User: What surface does this nanobody cover on its target, a CoA-binding domain-containing protein from Desulfovibrionales?

The target sequence is: MIFDESMREALVEAKVIAIIGAKDKAGQPVNMVGTYLIDQGYTVIPVHPIRQNVWGLTTYKSIADIPVHVDIVNVFRASQYCSAHADEVLALKHKPKMFWMQSGIRSQEAGEKLAANGIAVVENKCIMVEHSRLGLENK

The starting nanobody is: DVQLVESGGGVVQPGGSLRLSCVASGYTFRINVMGWYRQAPGKEREKVAHIQRTGFATYADSAKGRFTISRDESKNTVYLQMNSLRPEDTAAYYCRAYLGSISRNYWGQGTLVTVSS

Advisor: It covers part of a helix around target I38 and D39, a strand including T43 and V44, and a loop carrying W55, L57 and T58. Numbering runs sequentially along each chain, with no antibody scheme. All structures and outcomes here are computed, and no affinity is measured. Each step makes swaps in the nanobody and is compared with the parent sequence, the best design so far.

User: What happens with R53Y in CDR2, plus Y98H and S103V in CDR3?

Advisor: Predicted binding is greatly reduced. In the parent, binder R53 forms a salt bridge with target D39, Y98 rests on target W55, and S103 hydrogen-bonds to target N31. These swaps remove a charge, shrink a ring and drop a hydroxyl. The variant has no reliable placement on the target, so I cannot say which matters most.

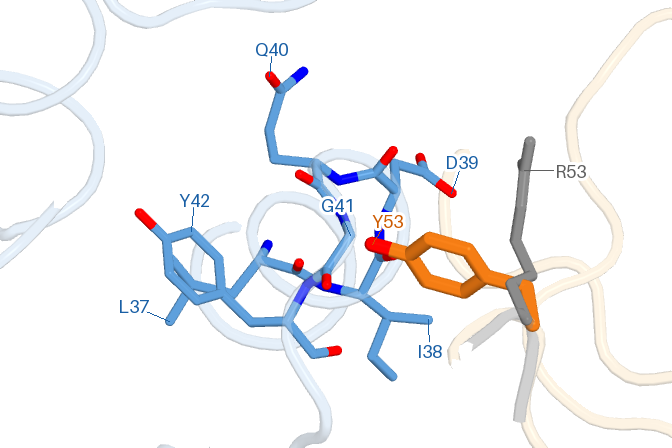
R53Y laid onto the parent's pose near target I38, D39 and Q40, with the old side chain gray, the new one orange and target residues blue. Only one of the repeated predictions is pictured each time, with dashes for its possible hydrogen bonds; some don't hold up in repeat predictions, and the text doesn't count them.

User: And S103T alone?

Advisor: It is predicted to bind far worse. Binder S103 lies against target A26 as well as bonding to N31. Threonine keeps the hydroxyl but adds a methyl group, which may fit poorly in this arrangement. No dependable pose emerges to confirm that.

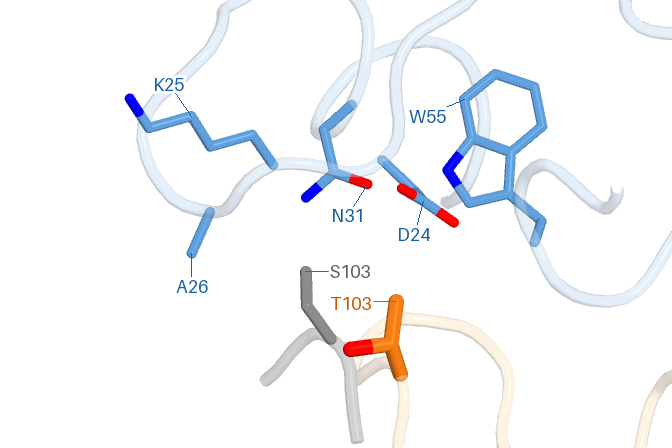
S103T with target K25, A26 and N31.

User: What about H50Y in CDR2?

Advisor: Predicted binding drops sharply. Binder H50 sits against target L57 and hydrogen-bonds to the backbone and side chain of target T58. Tyrosine may be too long for that space, though its own contacts are uncertain.

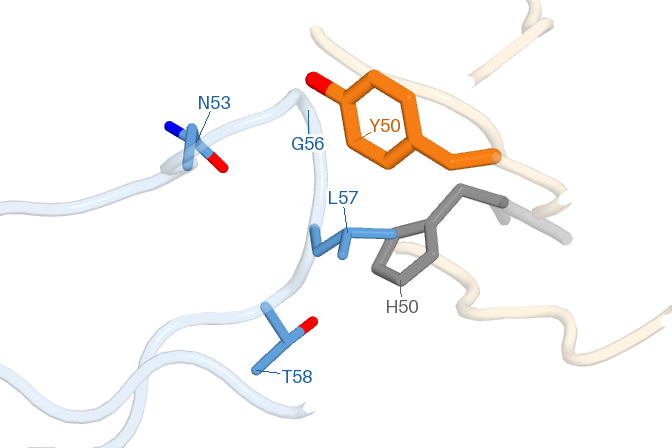
H50Y beside target G56, L57 and T58.

User: How do Q52H and R53P in CDR2 fare with S103G?

Advisor: That variant is predicted to bind much worse, and its position is unresolved. Binder Q52 normally lies between target T43 and L57, hydrogen-bonding to the backbone of V44. Histidine may not reproduce that reach, proline cannot form the salt bridge, and glycine lacks serine's hydroxyl. Any of these could contribute.

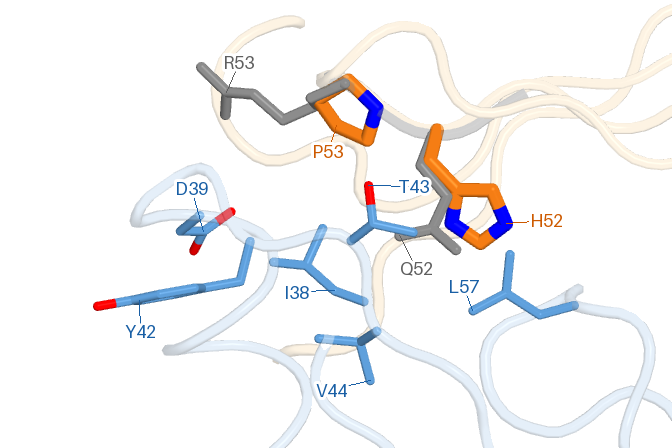
Q52H and R53P laid onto the parent's pose near target D39, T43, V44 and L57.

User: Suppose we combine N32Y and V33I in CDR1 with F56S in CDR2?

Advisor: Predicted binding is strongly reduced. Binder N32 touches target I38 and hydrogen-bonds to D39, V33 meets target L57, and F56 covers target T43 and V68. The CDR1 residues grow while an aromatic ring disappears, so crowding and lost packing are both plausible. Without a trustworthy pose, they cannot be separated.

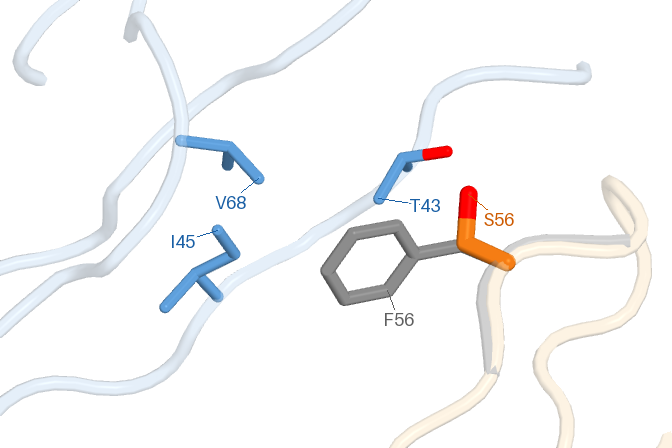
F56S laid onto the parent's pose beside target T43, I45 and V68.

User: What does H50Y do alongside Y98H and S103R?

Advisor: The combination is expected to bind far worse. It alters the residues facing target T58, W55 and N31, and yields no convincing complex. H50Y already has a large cost alone, so this says little about its companions.

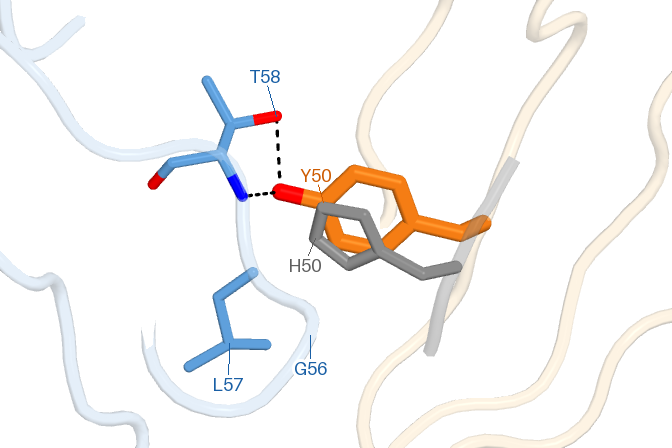
H50Y near target G56, L57 and T58.

User: How about V33I, F56L and S103G?

Advisor: There is a large fall in predicted binding, with no settled pose. Isoleucine and leucine preserve hydrophobic character but change the shapes offered to target L57, T43 and V68. Glycine also removes the hydroxyl facing target N31, so shape need not be the cause.

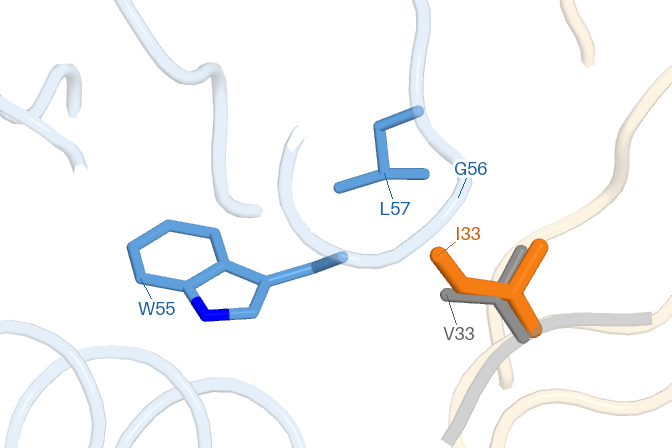
V33I laid onto the parent's pose near target W55, G56 and L57.

User: And H50R and F56N, with G100T in CDR3?

Advisor: These swaps greatly reduce predicted binding. A long, charged arginine replaces the ring against target L57, and a polar amide replaces the ring over target V68. Binder G100, which only grazes target N31 and T35, gains a branched side chain. The new contacts cannot be assigned reliably.

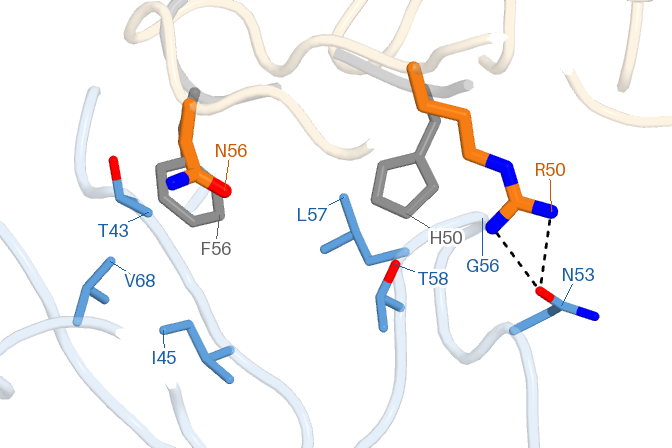
H50R and F56N with target T43, I45, L57, T58 and V68.

User: What comes of V33Y, R53Q and S103R?

Advisor: The nanobody is predicted to bind much worse. Large side chains replace small ones beside target L57 and A26, while glutamine gives up the charge that pairs with target D39. These are only possible causes, since the variant's placement is uncertain.

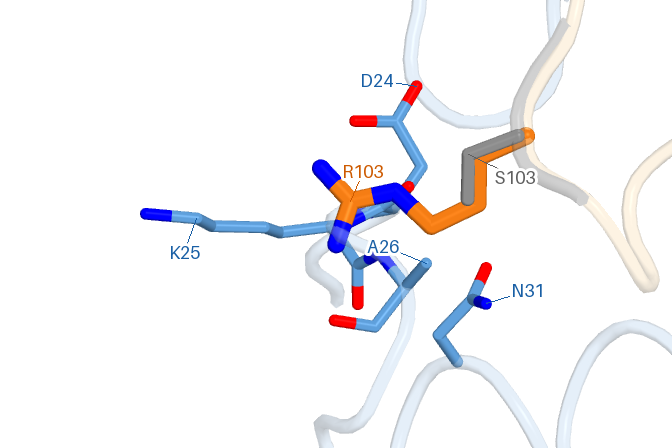
S103R laid onto the parent's pose near target D24, K25, A26 and N31.

User: What about F29S in CDR1?

Advisor: Predicted binding is essentially unchanged. Neither phenylalanine nor serine keeps up contact with the target, which probably explains why losing the ring matters so little. The starting sequence remains the parent.

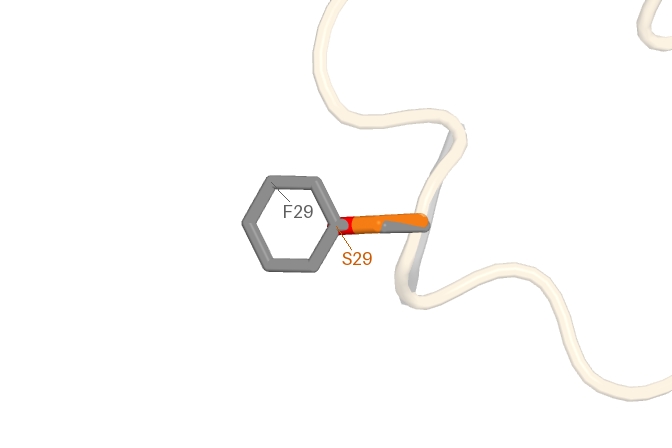
F29S with the old binder laid onto the new pose and no target residue close enough to draw.

User: What does H50V do?

Advisor: Predicted binding is improved, and this becomes the parent sequence. Valine gives up histidine's hydrogen bonds and only brushes target G56, L57 and T58. Meanwhile, binder T58 gains a hydrogen bond to target T58. A smaller residue may let the neighbouring threonine settle into place, which would also fit the difficulty with bulky tyrosine.

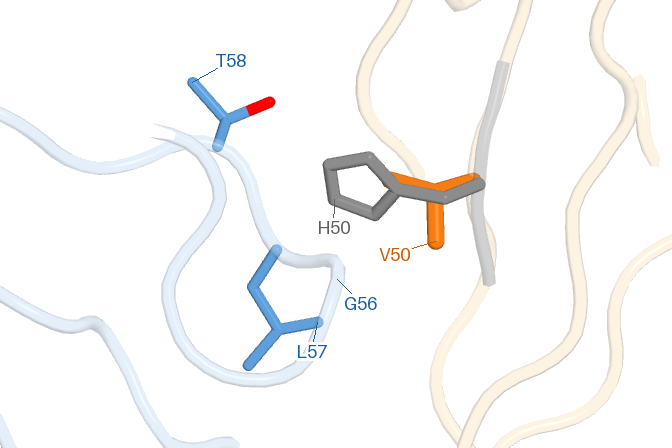
H50V beside target G56, L57 and T58.

User: From that parent, how do F56G and the CDR3 swaps Y98T and S101T fare?

Advisor: They are predicted to bind far worse, with no credible pose. Binder F56 now covers target T43, I45 and V68, and Y98 lies against target T35 and W55, while S101 has no lasting contact. Removing both rings probably costs substantial packing, though no swap is isolated.

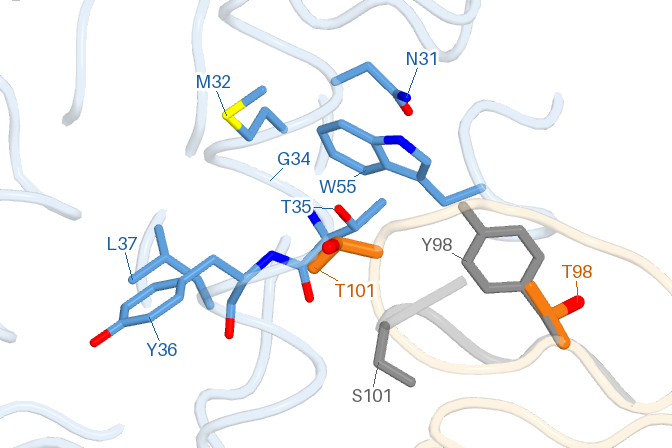
Y98T and S101T laid onto the parent's pose near target N31, T35 and W55.

User: And T54E in CDR2?

Advisor: Predicted binding falls steeply. Binder T54 nestles against target G41 and Y42 and hydrogen-bonds to T43. Glutamate loses that bond and only skims target G41 and T43. The site seems to suit a short hydroxyl-bearing residue better than a long, charged one.

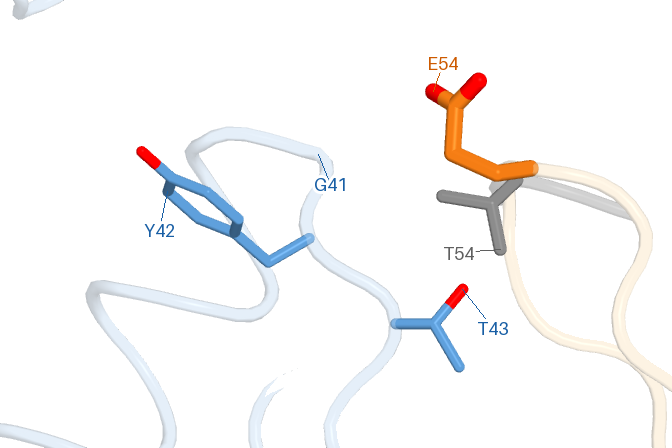
T54E with target G41, Y42 and T43.

User: What happens with V50H, T58D in CDR2, and G100A?

Advisor: This variant is predicted to bind better and becomes the parent sequence. Binder H50 rests on target L57 and T58, and D58 hydrogen-bonds to target T58 and now Y60. Alanine's methyl group packs against target T35 and I38, where glycine made scant contact.

Elsewhere, binder K47 gains a hydrogen bond to target T58 and R96 gains one to the backbone of target G56, while T54 loses its packing against target Y42. The improvement belongs to the combination, so it does not show that histidine beats valine.

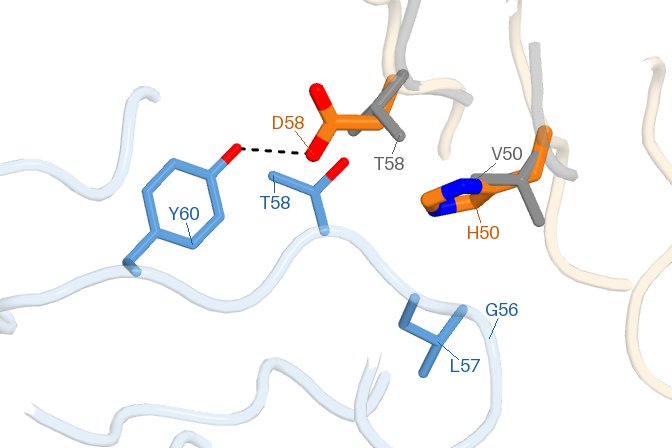
T58D and V50H near target G56, L57, T58 and Y60.

User: How about A57P in CDR2, with I102L and N105F in CDR3?

Advisor: Predicted binding is greatly reduced. None of the original residues makes steady target contact, and among the replacements only F105 does, against target W55 and G56. Binder H50 even regains hydrogen bonds to target T58. These contacts do not explain the loss, though proline might strain the binder's backbone.

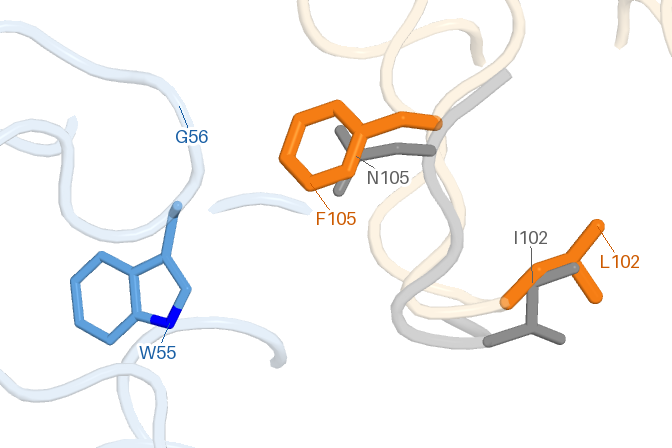
N105F and I102L with target W55 and G56.

User: What about T54P?

Advisor: It is expected to bind much worse. Proline loses threonine's hydrogen bond and packing with target T43. Binder F56 leaves target I45 and V68 for V16, and R30 loses a salt bridge with target D39, although R53 gains a bond to the backbone of target G41. Together with T54E, this suggests that threonine helps hold CDR2 against the strand.

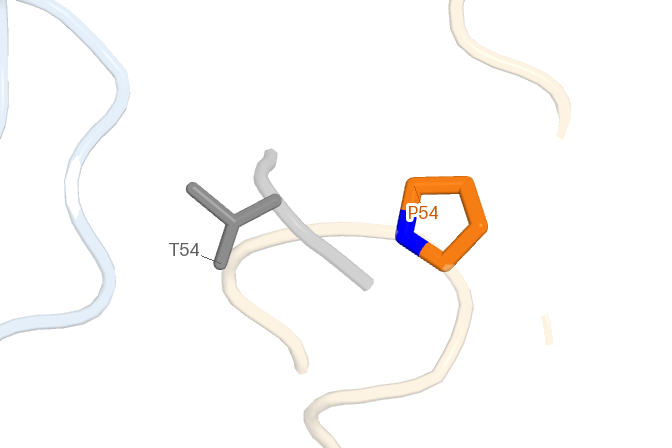
T54P with the old binder laid onto the new pose and no target residue near enough to draw.

User: And H50V, D58T and S103T together?

Advisor: Predicted binding is improved, so these swaps are kept. Binder V50 only lightly touches target G56 and L57. Binder T58 keeps the hydrogen bond to target T58 but not Y60, and R96 loses its contacts with target G56. Binder T103 packs against target T35, which serine only grazed in this parent.

That packing may help, but the swaps are not separated. S103T alone sharply reduces predicted binding in the starting sequence, where serine faces target A26 and N31, so its effect appears to depend on its surroundings.

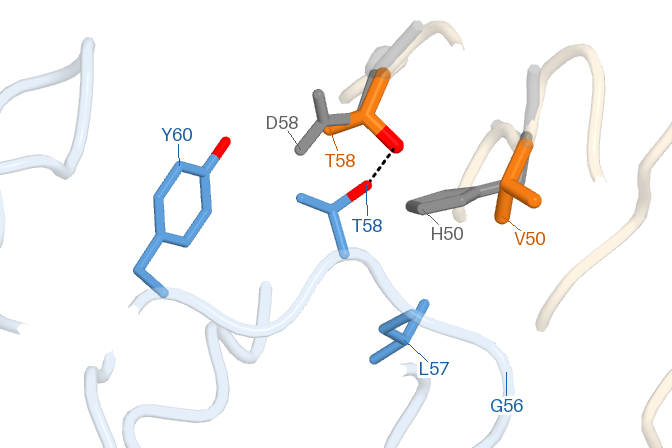
D58T and H50V beside target G56, L57, T58 and Y60.

User: Which design comes out best overall?

Advisor: The one carrying H50V, G100A and S103T relative to the start. It is predicted to bind far better than the starting nanobody, and its modelled interface is confident.

Its sequence is: DVQLVESGGGVVQPGGSLRLSCVASGYTFRINVMGWYRQAPGKEREKVAVIQRTGFATYADSAKGRFTISRDESKNTVYLQMNSLRPEDTAAYYCRAYLASITRNYWGQGTLVTVSS

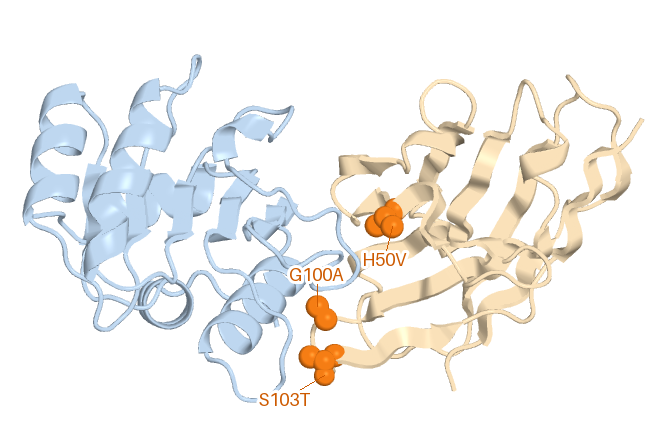
The final complex, with the target pale blue, the binder pale orange and side chains that differ from the start as orange spheres.

User: What does this target want from a binder?

Advisor: Along the target strand, the predictions favor binder T54 hydrogen-bonding to T43, Q52 reaching the backbone of V44, and an aromatic F56 over T43, I45 and V68. Of these, only T54 is tested alone.

At the helix, they favor positively charged binder R30 and polar N32 facing target D39, with compact A100 and T103 against target T35. At the loop, hydrophobic binder V33 meets target L57, binder K47 and T58 hydrogen-bond to target T58, and R96 bonds to the backbone of target W55. Binder position 50 accommodates valine or histidine, depending on its neighbours.

The predictions argue against tyrosine at binder position 50 and glutamate or proline at 54. Replacing F56 also looks risky, though that evidence comes only from combined swaps.